# Side-chain changes in a minibinder against a Parabacteroides DUF6169 protein

The target is a DUF6169 family protein from Parabacteroides, possibly a single domain of it. The site was a face of β-strands carrying aromatic and aliphatic side chains, bordered by helices and charged loops.

Target sequence: MTLISTIRINQTSPYDVQIIDDGLSLGFTTEKGIRYKIAFTEDCSIFSHNAYMFYIGAQDMPLGRDKKITNTIYSILGSFFEDNSRILLYFCDMKDHKQALRNRLFSMWYENFPEKVLFRKITMAIEVETDMYFVSLIALRTHPEIEQICNQFNQYINELRNK

Starting 88-residue binder: MTIQELLKELEEKVYDKVKKEGSKNPKEAFEKAWEEELKKLLKKRKEDDDDDDDDDDSELFMFIGKQMKDWFYIKYRARLKDLKEKEQ

Backbone model:
Amino acid sequence: MTLISTIRINQTSPYDVQIIDDGLSLGFTTEKGIRYKIAFTEDCSIFSHNAYMFYIGAQDMPLGRDKKITNTIYSILGSFFEDNSRILLYFCDMKDHKQALRNRLFSMWYENFPEKVLFRKITMAIEVETDMYFVSLIALRTHPEIEQICNQFNQYINELRNK
Amino acid sequence: MTIQELLKELEEKVYDKVKKEGSKNPKEAFEKAWEEELKKLLKKRKEDDDDDDDDDDSELFMFIGKQMKDWFYIKYRARLKDLKEKEQ
């Protein structure tokens, strides 16, 4: 069974969203011809199951914000969180200019999400040698084990910091 | 081969390669191995793919591979440190 159904996404998405592989990667093209690609990859490092690292990229990530892009991302993430036991993870290297831009865009999407009150978000910094990284967890407040997963995330990242 | 499968294979191959070589500079060794193994997997993927859309998939995989390199290195570094502590 696929993680995400494009049929449900495309009921509300301004841009048409296509599956790129076995339902773990999605794509859409804007009116300006910019191709966006999204991927969810299961990460079993912190949790044994149901946690996914989120990726988003485009050939050229313009700073201008197309509202249709924002609403397309909301439709995709809305479908992802239809299962309230799913956990979204996001990793960012702030020294990489393109990753920093993606992180700012992702943060803006989250902060402007009308239903963000339904979610818990934790962001923790990891300093390794001379580089600074950020890792975020996003889950619905109704996650069956919401306090446990928040505690596990904090503990795991703290252990990585001390290595 | 999906992106998930490719990342899993990449992590395992890079870990084994760097562990075998035993380098003074583990970050440099990891990054070199990561780039080498990523290129091999992308080349193999292109050779096996009959679809005209393979260039789009390769760009996504390269983007994800570059973005996740540091996440996997952080996990790898922790794993190596744990191994050293057990050997003492």

Binder helix 3 lay along the target's K37, Y55, M53, F91 and L160, while the binder's N-terminus reached target D21 and E42. All structures and effects here came from computational prediction and may not match real binding. Each variant was made from, and compared with, the best design so far, called the parent.

## Helix 3 and the strand face

The first variant combined E to D at position 59, L to V at 60, K to Q at 75 and K to N at 81, and performed like the parent in silico. Binder residues 59 and 75 gave up salt bridges to target K37 and D43. Perhaps in compensation, Q75 hydrogen-bonded to target S45 and Y156, and V60 found target D21 and L24. The starting design remained the parent.

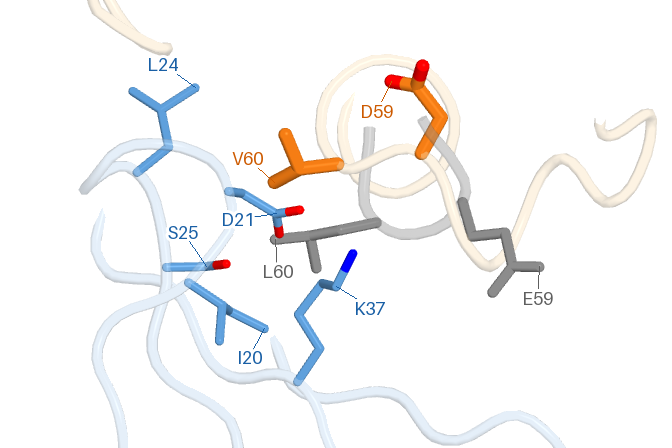
L to V at 60 and E to D at 59 near target D21, L24 and K37, with old side chains gray, new ones orange and target residues blue. Dashes in these pictures mark polar contacts in a single prediction; only those that persist from model to model count as bonds in the text.

L to K at position 7, D to E at 56, D to R at 70 and I to T at 74 were together predicted to weaken binding. The binder adopted a different pose. Residue 56 left target R35 and K37, and residue 74 left the hydrophobic patch around target F91 to hydrogen-bond with target Y55. With the whole interface rearranged, no single mutation could be blamed.

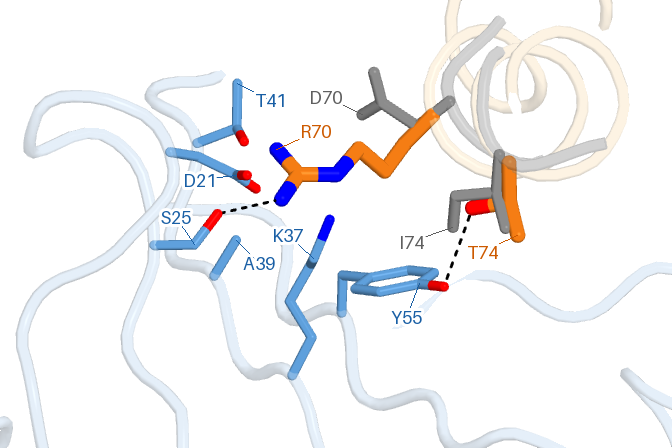
D to R at 70 and I to T at 74 near target S25, K37 and Y55, with the old binder overlaid on the new pose.

Pairing F to Y at position 63 with Y to M at 73 left predicted binding essentially unchanged. The ring at 63 moved from target R102 to Y55, while M73 could not keep the tyrosine's hydrogen bond to target E129. Neither mutation was kept.

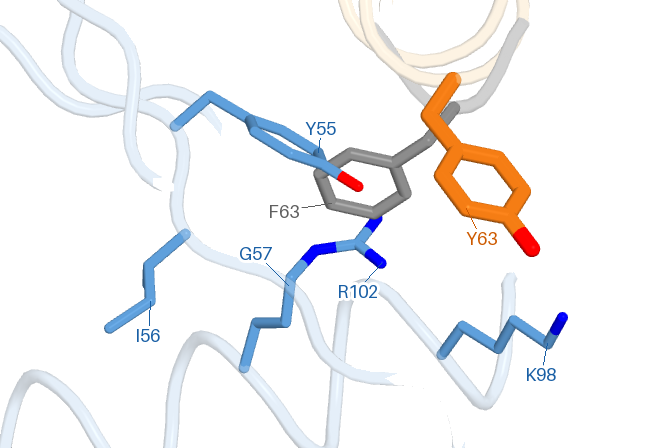
F to Y at 63 beside target Y55 and R102.

A variant with I to F at position 74 and D to E at 82 underperformed in silico. F74 retained the isoleucine's partners and added target I126, but E82 lost the salt bridge to target K163, and binder Y73 let go of target E129. Those losses, or a poorer fit of the bulky ring, may have outweighed the added packing.

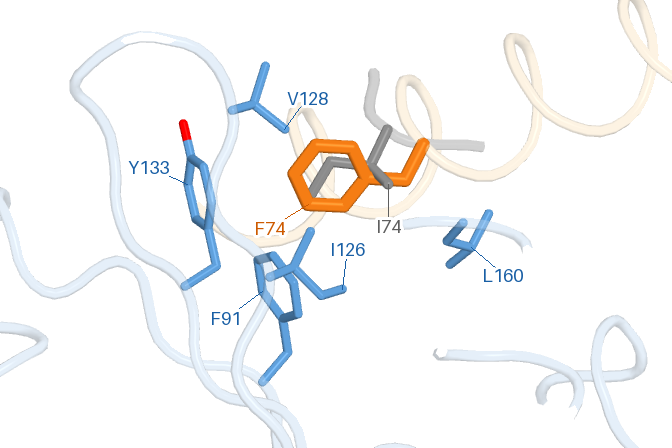
I to F at 74 among target F91, I126, V128, Y133 and L160.

Predicted binding also weakened with I to M at position 74 plus K to R at 75. M74 exchanged target V128 for I126. R75 preserved the salt bridge to target D43 but not the hydrogen bond to S45. Both new side chains are long and flexible, and either could have fitted less snugly.

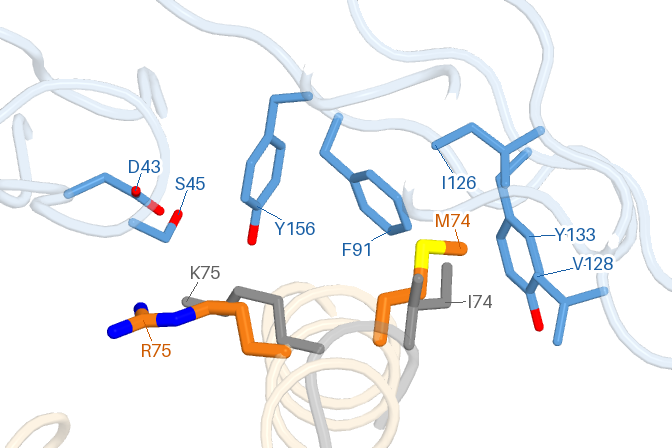
I to M at 74 and K to R at 75 near target D43, S45, F91 and I126.

## The N-terminus and the middle of helix 3

T to N at position 2 with F to M at 63 outperformed the parent in silico. Residue 2 shifted from target D22 to D21, where binder I3 also gained packing. M63 settled against target A58, whereas the phenylalanine had leaned on R102. A flexible side chain may suit that spot, though the two effects were not separated. This became the parent.

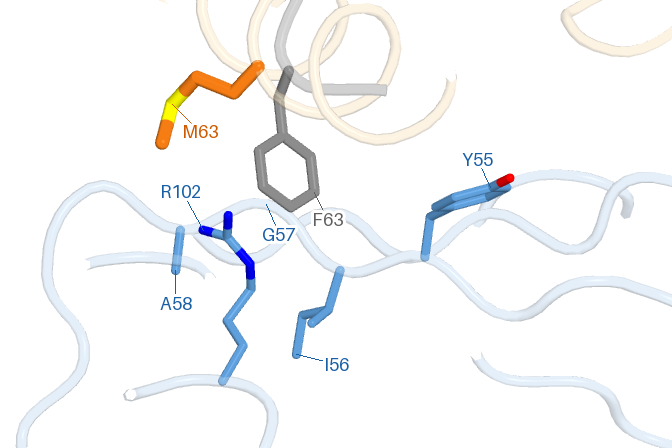
F to M at 63 near target Y55, A58 and R102.

Next came Q to K at position 4, K to N at 27, L to T at 60 and A to Q at 78, predicted to weaken binding severely. K4 paired with target E42, and T60 hydrogen-bonded to target D21 and K37. However, the backbone hydrogen bonds from binder residues 3 and 4 disappeared, as did the salt bridges from binder 27 to target D131 and binder D82 to target K163. The new polar contacts apparently could not replace these scattered anchors.

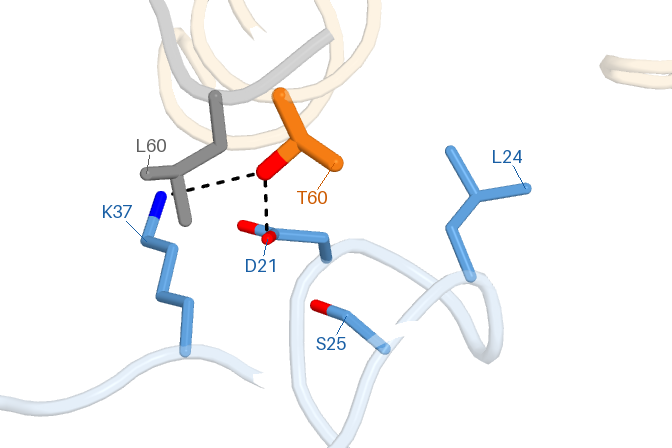
L to T at 60 near target D21 and K37, with the old binder overlaid on the new pose.

I to V at position 64 and K to R at 81 were predicted to strengthen binding, and both were carried forward. The smaller V64 kept target Y55 but no longer reached K37 or A39, while R81 held target K163 as the lysine had. Binder N2 gained a hydrogen bond to target D22, and binder D56 a backbone hydrogen bond to target K37. Trimming residue 64 may have let the helix seat better.

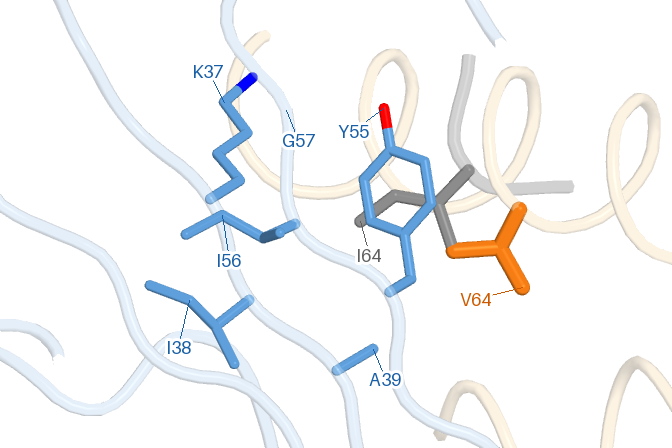
I to V at 64 near target K37, A39 and Y55.

Combining D to E at position 56, E to D at 59, M to K at 68 and R to G at 77 underperformed by a wide margin in silico. The binder's acids lost their salt bridges to target R35 and K37, and G77 made none of the arginine's contacts with target V128, E129 and K163. K68 abandoned target M53 for a salt bridge to D43, plausibly a poor trade beside a hydrophobic patch.

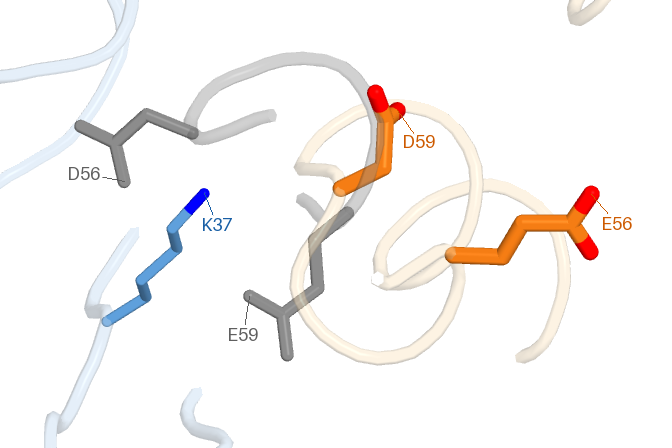
D to E at 56 and E to D at 59 near target K37, with the old binder overlaid on the new pose.

With Q to T at position 4 and L to Y at 60, predicted binding weakened. The shorter T4 only grazed the target, losing the hydrogen bond to the backbone of target E42. Y60 gained a hydrogen bond to target S25 but lost I20, and binder E59 separated from target K37.

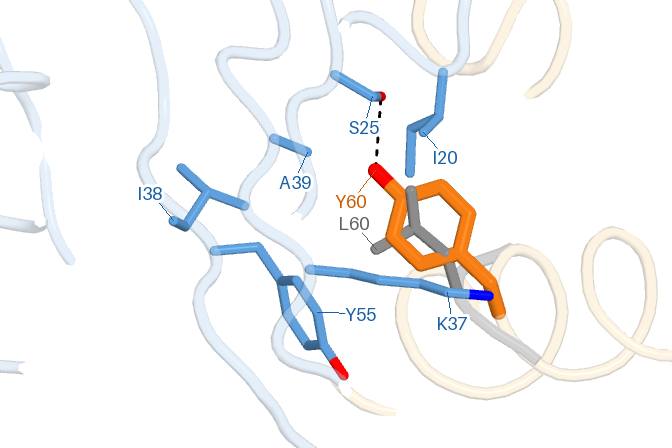
L to Y at 60 near target I20, S25, K37 and Y55.

## The polar rim

R to K at position 77 plus R to N at 81 made no appreciable difference in silico, and the parent stayed. K77 kept the salt bridge to target E129 while losing V128 and K163. N81 still hydrogen-bonded to the backbone of target K163, suggesting that this contact needed no positive charge.

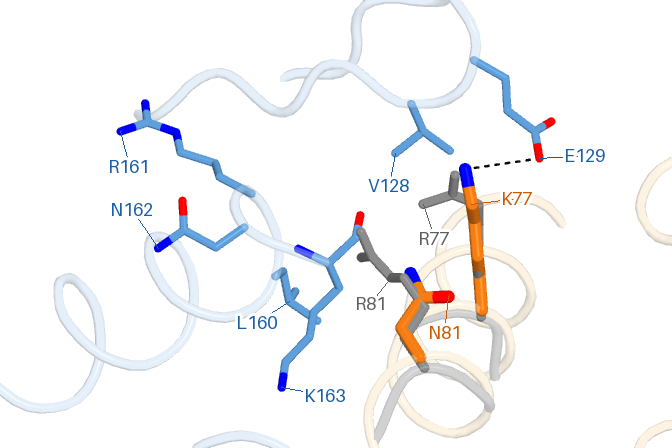
R to K at 77 and R to N at 81 near target V128, E129 and K163.

Q to I at position 67 with Y to R at 73 likewise matched the parent in silico and was not adopted. I67 still rested on target Y55 and Q99 but lost the hydrogen bonds to R102 and the F91 backbone. R73 turned a hydrogen bond with target E129 into a salt bridge, possibly offsetting that loss.

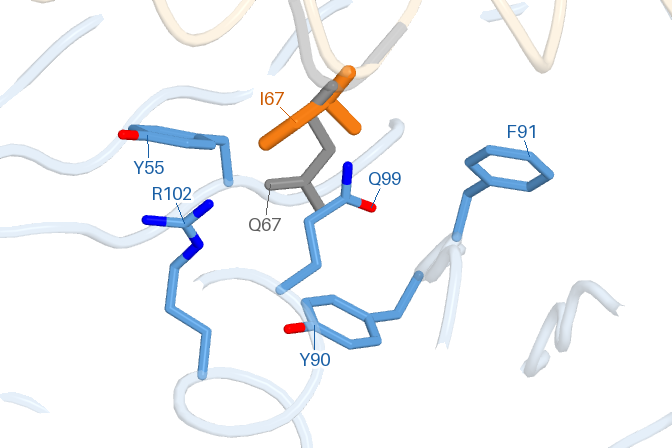
Q to I at 67 near target Y55, F91, Q99 and R102.

After K to R at position 27 and R to F at 81, predicted binding held level, so neither was retained. R27 kept target D131 and Y133 and added a salt bridge to E129, but binder R77 lost its own to that glutamate. F81 still lay against target K163, without the hydrogen bond.

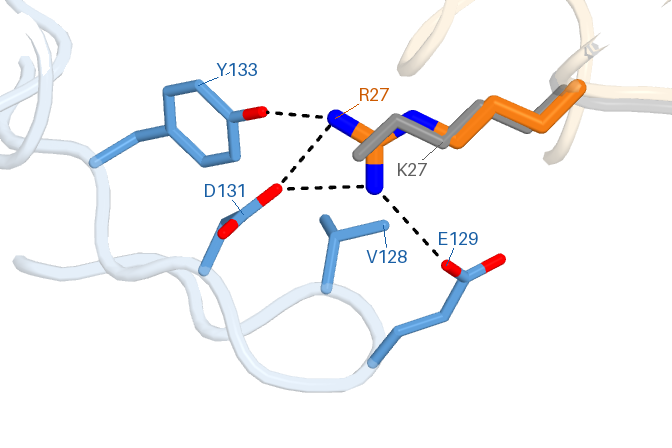
K to R at 27 near target E129, D131 and Y133.

Four mutations, N to K at position 2, L to R at 7, E to R at 59 and M to R at 68, were predicted to weaken binding sharply. K2 lost target D22, binder I3 lost target D21, and R7 traded packing on target T41 for a hydrogen bond to the E42 backbone. R59 lost target K37, as expected of a charge reversal. R68, like the earlier lysine, left target M53 for D43.

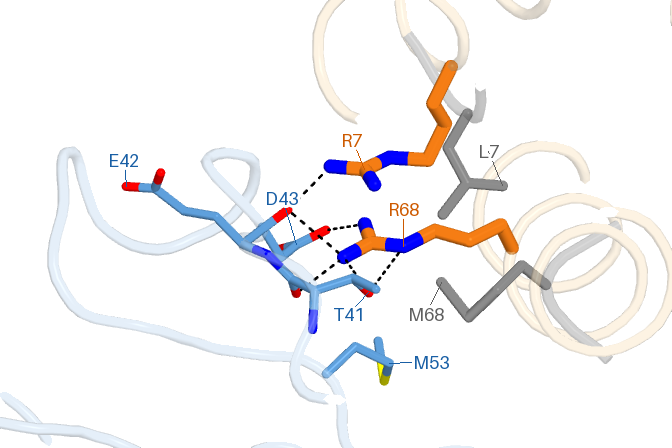
M to R at 68 and L to R at 7 near target T41, E42, D43 and M53.

## The start of helix 3 and the flanking contacts

D to E at position 56, D to T at 57, S to L at 58 and D to G at 70 jointly outperformed the parent in silico and replaced it. E56 kept the salt bridge to target R35, though it now only packed against K37, so glutamate was workable here despite appearing in two weaker variants. T57 gained a hydrogen bond to the backbone of target I20, while L58 made no lasting contact.

G70 gave up most packing on target F91 and Y133 but removed a negative charge near target D93. Binder W71 and I74 also reached target I157 and I126, respectively. Less repulsion and closer hydrophobic seating were plausible causes, though no mutation was tested alone.

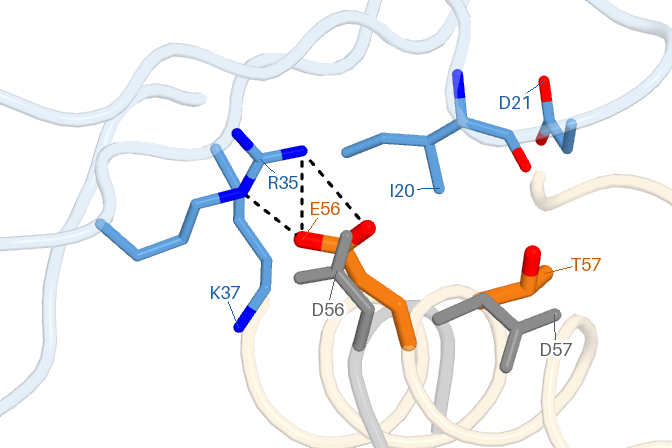
D to E at 56 and D to T at 57 near target I20, R35 and K37.

No clear change in predicted binding followed L to H at position 60 with I to L at 74, and the parent stood. H60 kept target K37 and Y55 and added hydrogen bonds to S25 and the I38 backbone. L74 lost target L160 but held the rest of the patch, so this similarly sized side chain seemed tolerable.

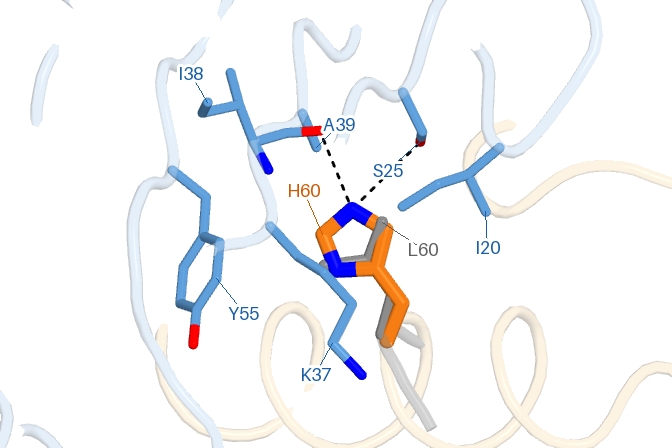
L to H at 60 near target S25, K37, I38 and Y55.

I to V at position 3 and A to L at 78 came out even with the parent in silico and were dropped. V3 lost target T41 but kept the hydrogen bond to D21, which used the binder's backbone. L78 added packing on target L160 and K163, while binder R77 slipped off target V128.

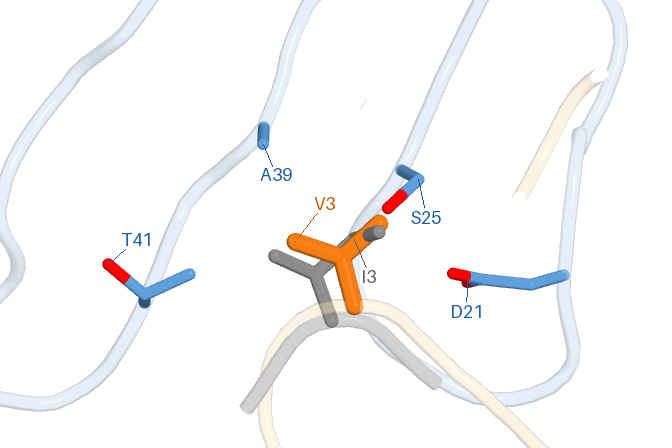
I to V at 3 near target D21 and T41.

L to F at position 6 with P to L at 26 had a neutral effect on predicted binding and was not kept. Neither position made a stable contact with the target before or after.

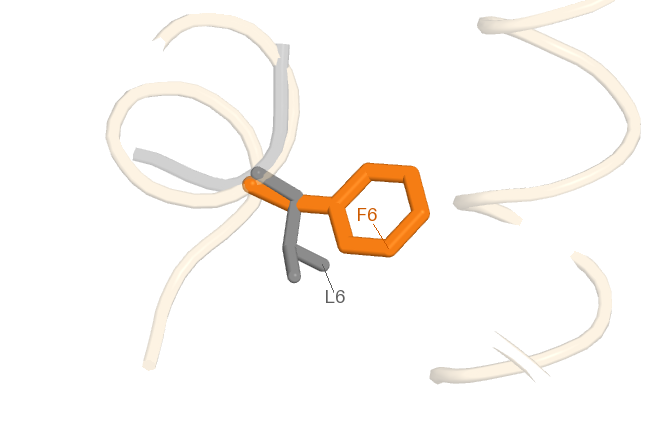
L to F at 6, with no target residue close enough to draw.

## What the target wants

The best design carried N2, E56, T57, L58, M63, V64, G70 and R81. It far outperformed the starting binder in silico, with a confidently predicted interface.

Final sequence: MNIQELLKELEEKVYDKVKKEGSKNPKEAFEKAWEEELKKLLKKRKEDDDDDDDDETLELFMMVGKQMKGWFYIKYRARLRDLKEKEQ

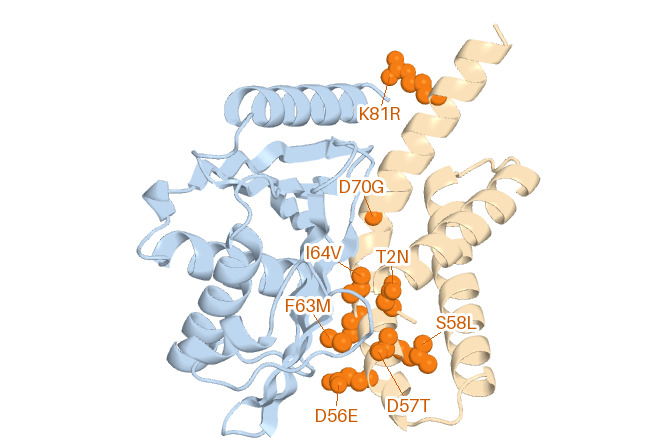
The final complex, with the target pale blue, the binder pale orange and side chains that differ from the start as orange spheres.

The predictions favored a hydrophobic center on helix 3. Binder W71, never mutated, sat among target M53, F91, Y156, I157 and L160 and hydrogen-bonded to D43. Beside it, the better designs had isoleucine or leucine at 74, methionine at 68 against target M53, and M63 and V64 over target Y55.

Around that center, they favored acids at binder 56 and 59 facing target R35 and K37, threonine at 57, and a basic residue at 27 facing target D131. At the N-terminus, N2, the backbone of residue 3 and Q4 held target D22, D21 and E42. Binder positions 73 and 81 accepted varied side chains.

Since every variant combined mutations, the cautions are inferences. The predictions argued against a positive charge at binder 59 or 68, threonine, phenylalanine or methionine at 74, replacing Q4, and possibly an acid at 70 near target D93. New salt bridges did not rescue variants that had lost established packing and backbone hydrogen bonds.